This site on a SnoaL-like domain-containing protein asks a binder to cover a chemically mixed surface: aromatic and aliphatic side chains, a few polar and charged ones, and a loop rich in proline and alanine. Covering the nonpolar parts is generally favorable, but any polar group buried along with them needs a partner to replace the water it loses.

Target sequence: MSKSSAAAIVQEYHQAWTGGDVDRAMAYVAADVVCRAPGQDLSGIEAYRAFLAGFAPMLTGIGDIAAFAEGERVALFYYPRTAVTSTAPAAECFTVRDGQIVENVLIFDRLSYAPPAAGEQE

Starting minibinder, 93 residues: SVYEELTKDPSLDTLEKESKEEKKENPDKAEGYQEAVELIKEAKEAIKERDKKKAKKRLWDAARLVWSIAPDFQFPFAVKVLYVVHRFVKKLN

Here is the predicted structure of the unmutated complex.
């Protein structure tokens, strides 16, 4: 088996968790991973998994994905499709080292996922 | 069915237990987390009473409350609450 590029690793990772297989996605993630998420770093595999496992079940699809890679760095831009919104873009910038994701800079707008204001759903 | 969702993990029982834990861990937000506990309890009772409108209102109130008190330092918990509330509201519609 030939070595997987950083792009291939991130693609497999992203397809796995967005398809509902968080366990398979976590196989690509280093034990000492850091996700730099809005408002808080998620350090280590337990915190990282907890975030993926919490969010992945909300997905109904992925829109307009674009990927860019240079060396060990991979950037994804896409639209998570959810029951809450499908028009809020997300971006992730991964660093892959020794075949594993060691860092993920995660960009998304938390306010776009806020629950409906009181009275909007009634 | 919404009754099947009561037994799936994470459940409303999970949210109630973890909101109590967050109350203990976050004294400056304890009143808010206690209110979330009460809303989750009321939602469970409304489900058992087959009061869909009350159940949905209490679930969204709980989600809004947790979202308002946990935006930055409680991100994994806020996401879990949204996930569970969406599951139940979907079955109540």
């Amino acid at each position: 088996m030939s070595k997987s590029s950083a792009a291939a690793i991130v693609q497999e990772y992203h397809q796995a968790w967005t398809g509902g297989d968080v366990d398979r996605a976590m196989a690509y993630v280093a034990a000492d991973v850091v996700c730099r998420a809005p408002g808080q770093d998620l350090s280590g595999i337990e915190a990282y998994r907890a975030f993926l496992a919490g969010f992945a079940p909300m997905l109904t699809g992925i829109g307009d994905i674009a990927a860019f890679a240079e060396g060990e760095r991979v950037a994804l831009f896409y639209y998570p499709r959810t029951a809450v919104t499908s028009t809020a873009p997300a971006a992730e910038c991964f660093t892959v080292r020794d075949g594993q994701i060691v860092e993920n800079v995660l960009i998304f707008d938390r306010l776009s996922y806020a629950p409906p204001a009181a009275g909007e759903q009634e | 069915s919404v009754y099947e969702e009561l037994t799936k993990d994470p459940s409303l029982d999970t949210l109630e237990k973890e909101s109590k834990e967050e109350k203990k861990e976050n004294p400056d937000k304890a009143e808010g987390y206690q209110e979330a506990v009460e809303l989750i309890k009321e939602a469970k009772e409304a489900i058992k009473e087959r009061d869909k409108k009350k159940a949905k209102k209490r679930l969204w109130d709980a989600a809004r409350l947790v979202w308002s008190i946990a935006p930055d330092f409680q991100f994994p918990f806020a996401v879990k609450v949204l996930y569970v509330v969406h599951r139940f509201v979907k079955k109540l519609n």

All structures and outcomes here come from comparing computed predictions, and none is measured. Each trial mutates the baseline, meaning the best design so far, and mutations always refer to the binder.

## Trial 1: W67->H

The predicted binding verdict on W67->H is steady, so the baseline stays. On helix 4, tryptophan lies against target R110, Y113, A114 and P115, while the smaller histidine reaches only the last two. Binder F75 also loses contacts, but new ones may compensate, including a salt bridge from binder R64 to target E122.

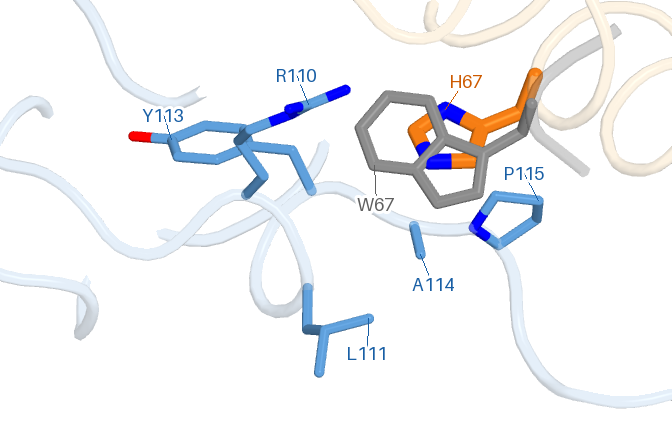
W67->H beside target R110, Y113, A114 and P115, with the old side chain gray, the new one orange and target residues blue. Throughout, dashed lines are the polar contacts of just the one model drawn; the discussion ignores those that don't recur across predictions.

## Trial 2: F73->R

For F73->R, the model reports impaired binding. This loop phenylalanine only grazes target Q40, and the arginine variant cannot be placed reliably, so the contacts do not explain the loss.

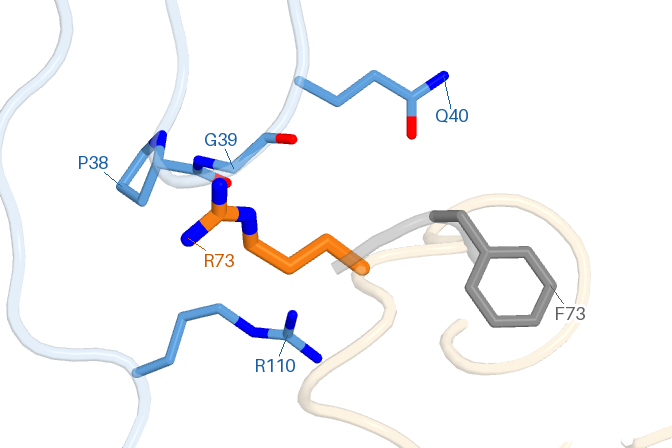
F73->R laid onto the baseline pose, near target P38, G39, Q40 and R110.

## Trial 3: P71->D/D72->M

P71->D/D72->M is predicted to be highly beneficial and becomes the baseline. Both loop residues previously engaged target R110, P71 through a backbone hydrogen bond and D72 through a salt bridge. Now D71 hydrogen bonds to target Q40, while M72 settles against target A37, P38, Q40, F51 and F108 and bonds to Q40 through its backbone.

Burying a flexible, nonpolar side chain there is plausibly worth more than the salt bridge, although neither mutation is tested alone.

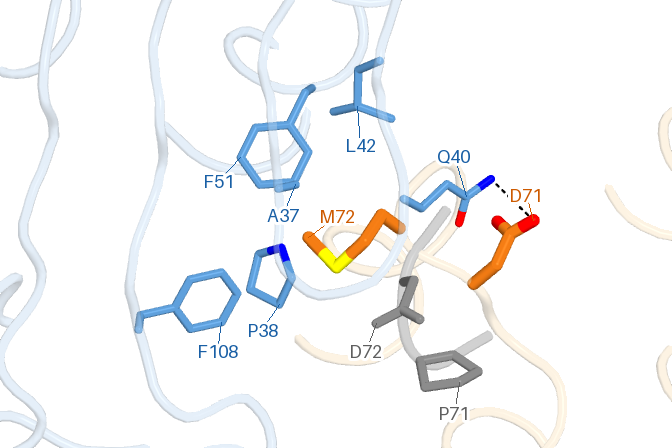
P71->D/D72->M near target A37, P38, Q40, F51 and F108, with the old binder laid onto the new pose.

## Trial 4: R64->F/A70->Q

With R64->F/A70->Q, the binder is expected to underperform the baseline badly. R64 on helix 4 had run along target P115, A117 and A118 and hydrogen bonded to the P116 backbone, which a phenylalanine side chain cannot do. The binder docks differently, with F64 against target R73, and loop position 70 loses its backbone bond to target R110. Either mutation could be responsible.

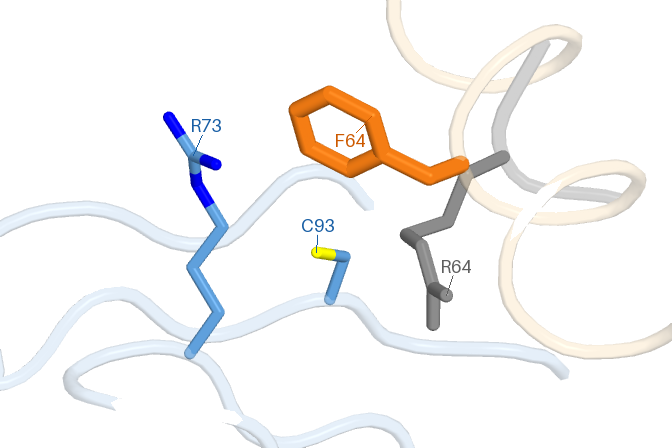
R64->F near target R73 and C93, with the old binder laid onto the new pose.

## Trial 5: F73->Y

The computed verdict on F73->Y is much worse binding. In the baseline, F73 rests on target Q40 and L42, whereas tyrosine meets target G39 in a different binding orientation. The added hydroxyl may be awkward to accommodate, though the contacts do not show why the whole binder moves.

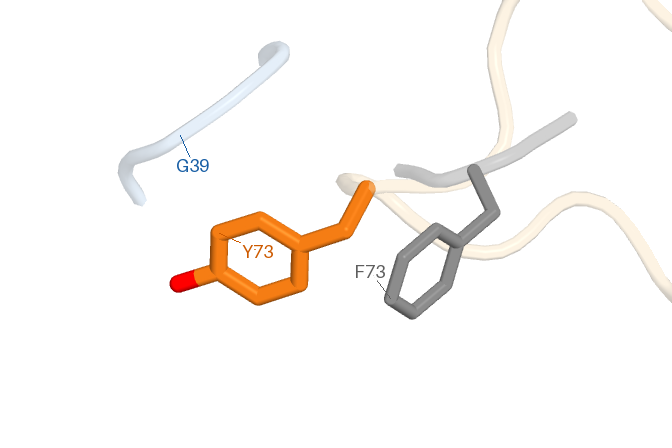
F73->Y near target G39, with the old binder laid onto the new pose.

## Trial 6: F73->D/K80->Y

The model's output for F73->D/K80->Y is impaired binding. Aspartate keeps target Q40 and adds a backbone hydrogen bond to it, but gives up nonpolar L42, and binder D71 loses its own bond to Q40. Position 80 on helix 5 touches target M58 either way. That suggests the loop is the problem, without clearing Y80.

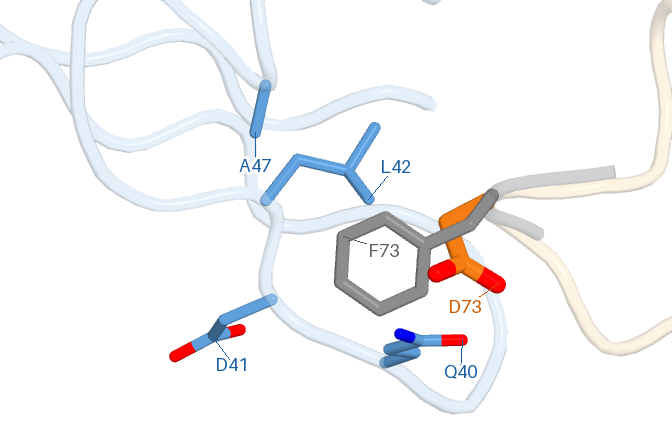
F73->D beside target Q40, D41, L42 and A47.

## Trial 7: P76->F

P76->F is predicted to be strongly detrimental. Proline on helix 5 fits against target F51, G54 and F55, and phenylalanine keeps the two aromatics but loses G54. Glycine lets a partner approach closely, so a bulky ring probably disturbs the fit. Binder helix 4 also loses contacts with target R110, L111 and P115.

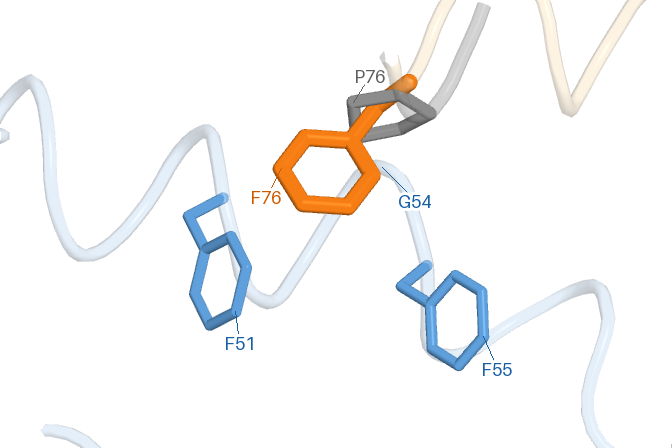
P76->F against target F51, G54 and F55.

## Trial 8: Y83->I

With Y83->I, the modelled binder outperforms the baseline and replaces it. Isoleucine on helix 5 retains target M58 and A83 and adds V84. Nearby, binder L82 gains target Y113 and binder H86 reaches target V84. A compact, branched side chain seems to let this helix sit more snugly on the nonpolar patch.

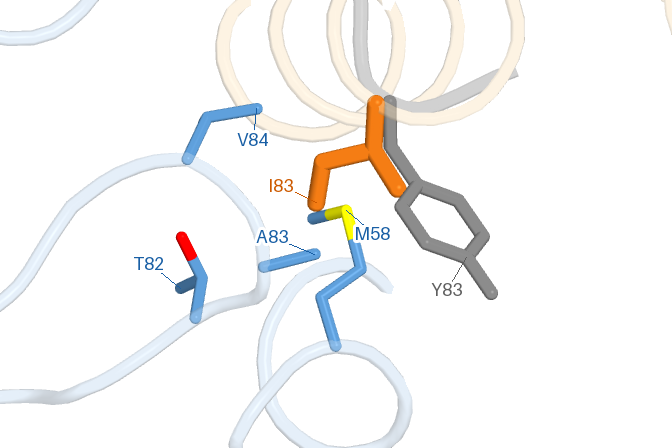
Y83->I beside target M58, T82, A83 and V84.

## Trial 9: R64->V/M72->R

The verdict on R64->V/M72->R is sharply worsened predicted binding. In the altered docking arrangement, V64 has left the target's proline-rich loop and R72 finds no consistent partner. Valine cannot supply arginine's hydrogen bond, and a charge likely suits methionine's largely nonpolar niche poorly, but the two effects cannot be separated.

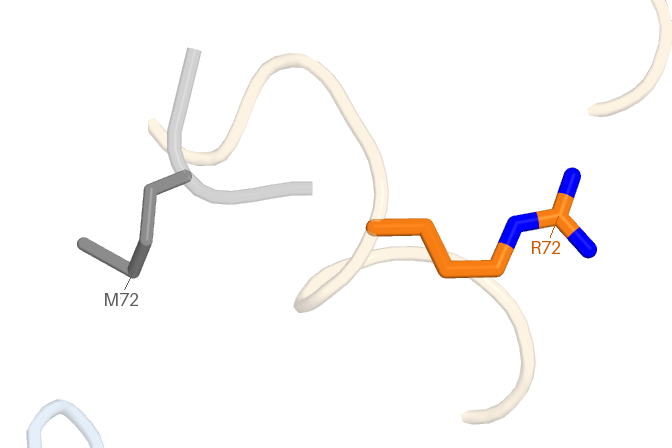
M72->R with the old binder laid onto the new pose and no target residue close enough to draw.

## Trial 10: R64->G/V79->K

For R64->G/V79->K, the model returns severely impaired binding and no dependable arrangement of the complex. Glycine removes the side chain that bonded to the target P116 backbone and may loosen helix 4. Lysine puts a charge on helix 5 where valine met target F55, M58 and Y113. Either could account for the drop.

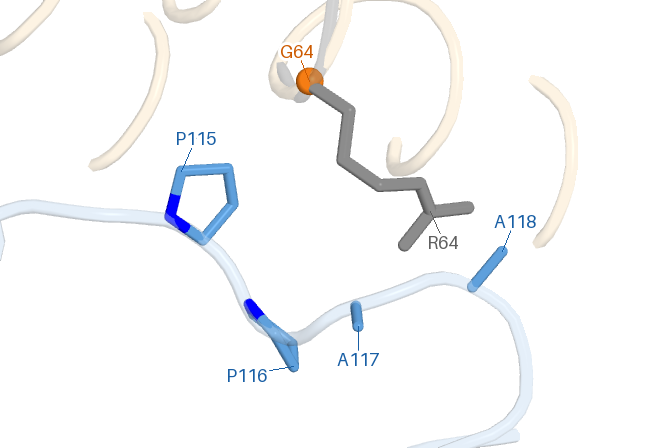
R64->G laid onto the baseline pose, beside target P115, P116, A117 and A118.

## Trial 11: A63->S/P76->K

Applied to this binder, A63->S/P76->K is predicted to be very damaging. A63 on helix 4 had touched target P115, and P76 had fitted against target F51, G54 and F55. Both mutations bring polarity to nonpolar contacts, a plausible cost, but the variant's placement is too uncertain to interpret.

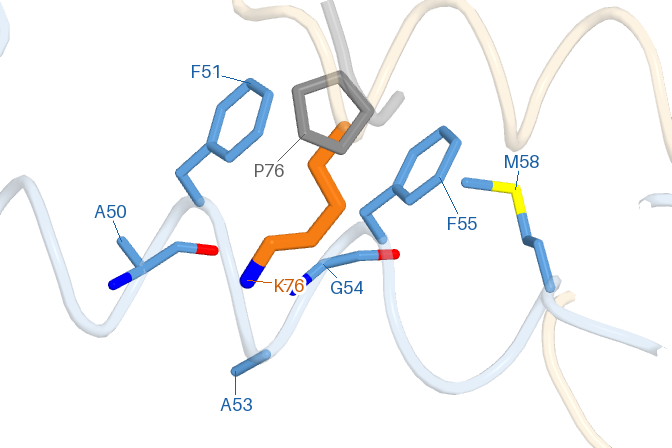
P76->K laid onto the baseline pose, near target F51, G54, F55 and M58.

## Trial 12: E21->K/P76->V

With E21->K/P76->V, the binder underperforms the baseline in the prediction. Position 21 on helix 2 has no stable target contact before or after. V76 keeps target F51 and G54 but loses F55, and binder W60 and A63 slip off target P115. Position 76 is the likelier cause, suggesting that proline's shape matters as well as its nonpolar character.

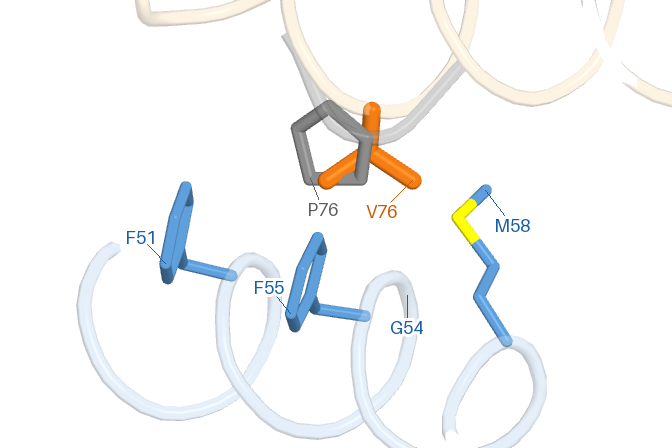
P76->V beside target F51, G54, F55 and M58.

## Trial 13: W60->Y

The computed binding verdict on W60->Y is far worse. Tryptophan on helix 4 covers target P115 and P116, while the tyrosine variant has no trustworthy docked position. Proline rings stack well on aromatic faces, and spanning two may take the larger indole.

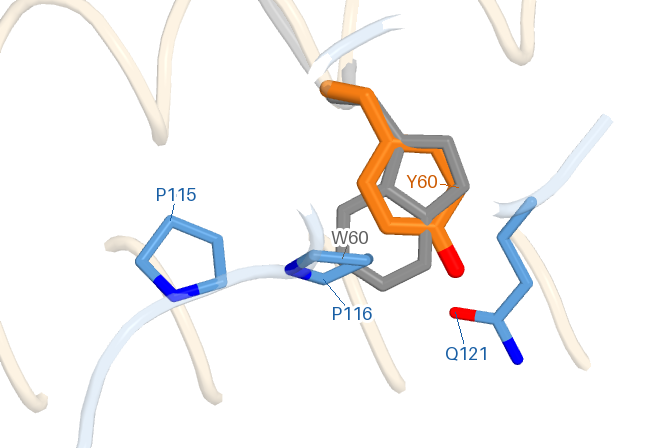
W60->Y laid onto the baseline pose, near target P115, P116 and Q121.

## Trial 14: W67->F

The model gives W67->F greatly impaired binding. W67 had contacted target R110, L111, Y113, A114 and P115, with a backbone hydrogen bond to R110, and the variant cannot be positioned with confidence. Ring size alone is a poor explanation, since histidine was tolerated in the starting design.

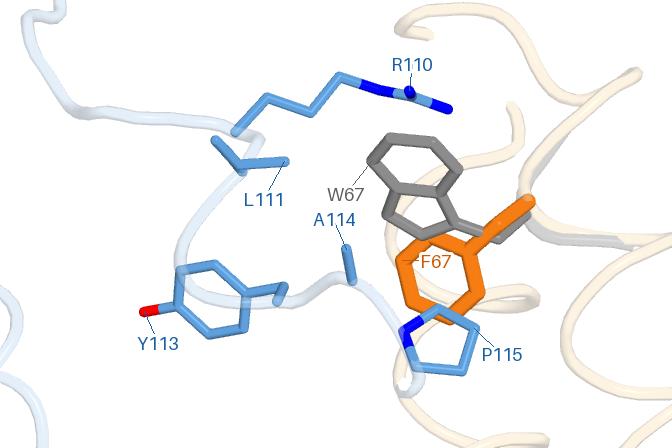
W67->F laid onto the baseline pose, near target R110, L111, Y113, A114 and P115.

## Trial 15: L82->Y

L82->Y is predicted to benefit binding and is carried forward. Leucine on helix 5 touched target V84, Y113 and P115, and tyrosine keeps these while extending to A114 and P116. Its broad ring probably covers the proline-rich loop well enough to outweigh losses elsewhere, including binder W67's contact with target L111 and binder V79's with target F55.

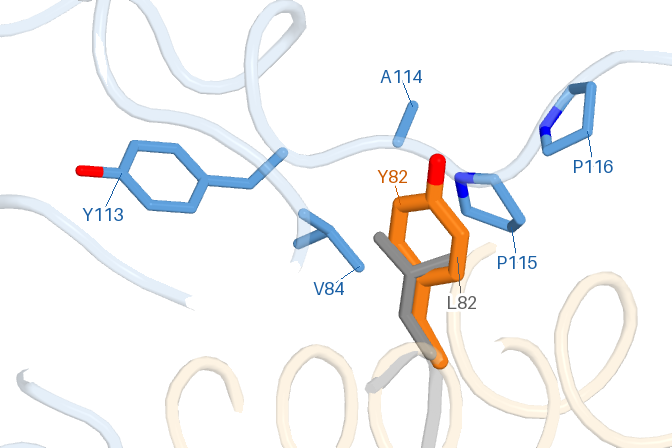
L82->Y against target V84, Y113, A114, P115 and P116.

## Trial 16: W67->F/F73->S

With W67->F/F73->S, the binder is expected to perform like the baseline, which stays in place. F67 keeps tryptophan's partners and recovers target L111 and the backbone bond to R110, while S73 only brushes target Q40 and L42.

Compare trial 14, where W67->F alone was very costly. Binder Y82, S73 or both may make the difference, so a result on one background need not transfer to another.

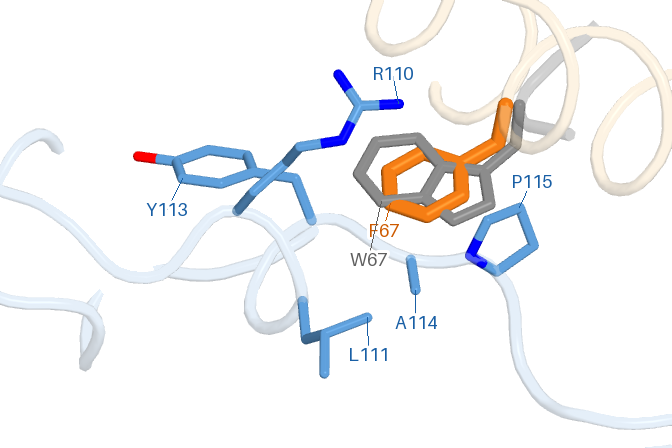
W67->F beside target R110, L111, Y113, A114 and P115.

## Trial 17: W60->L

For W60->L, the predicted verdict is much weaker binding. Tryptophan's contacts with target P115, P116 and Q121 give way to leucine touching only A118. Together with the tyrosine result, this suggests the position needs a large, flat surface.

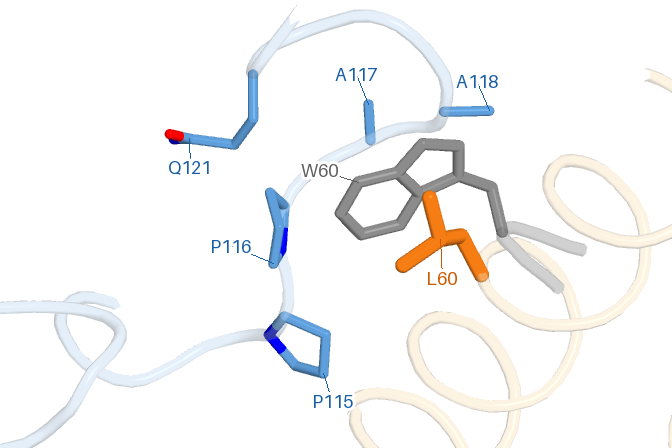
W60->L near target P115, P116, A118 and Q121.

## Trial 18: V79->A/H86->Y

Model output for V79->A/H86->Y shows heavily impaired binding. On helix 5, position 79 trades target M58 and Y113 for G54, and position 86 trades target V84 for A83. Binder R64's hydrogen bond also moves from the target P116 backbone to that of P115. The interface appears to slide, whether from lost bulk at 79, added bulk at 86 or both.

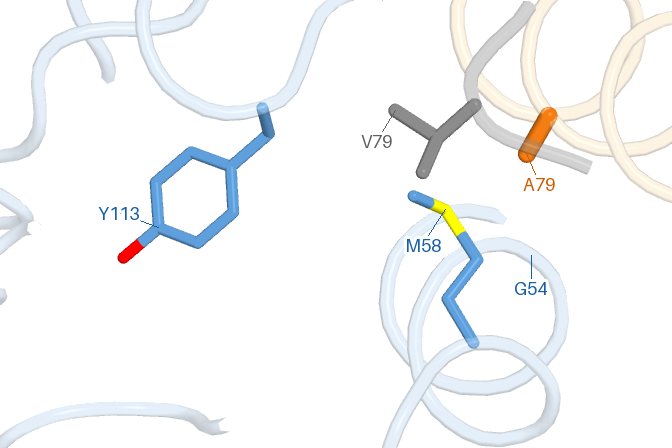
V79->A near target G54, M58 and Y113.

## What this target wants

The best design carries P71->D/D72->M/L82->Y/Y83->I. Its predicted binding is far better than the start's, and its interface is modelled with confidence.

Final sequence: SVYEELTKDPSLDTLEKESKEEKKENPDKAEGYQEAVELIKEAKEAIKERDKKKAKKRLWDAARLVWSIADMFQFPFAVKVYIVVHRFVKKLN

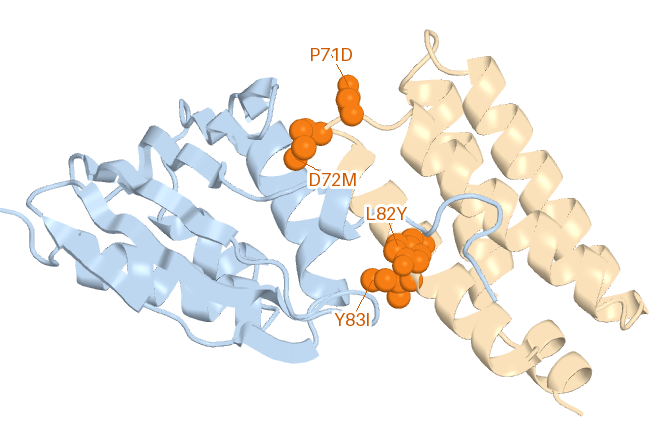
The final complex, with the target pale blue, the binder pale orange and side chains that differ from the start as orange spheres.

Along the target's proline-rich loop, the predictions favor broad aromatic faces from binder W60 and Y82, with R64 hydrogen bonding to the target backbone. Both smaller replacements for W60 fare badly, as does every variant lacking R64, though each of those carries a second mutation. Binder W67 is a safe choice, with other rings tolerated only in some backgrounds.

In the binder's loop, they favor D71 paired with M72, giving target Q40 a polar partner and target F51 and F108 a flexible, nonpolar one. Binder F73 is best kept, although serine is tolerated in one combination.

On helix 5, they favor compact, nonpolar side chains: P76 against target F51, G54 and F55, V79 against target M58 and Y113, and I83 against target M58 and V84. The changes to avoid are shrinking binder W60, adding bulk at 76 and, on the weaker evidence of paired mutations, placing positive charge at 72, 76 or 79.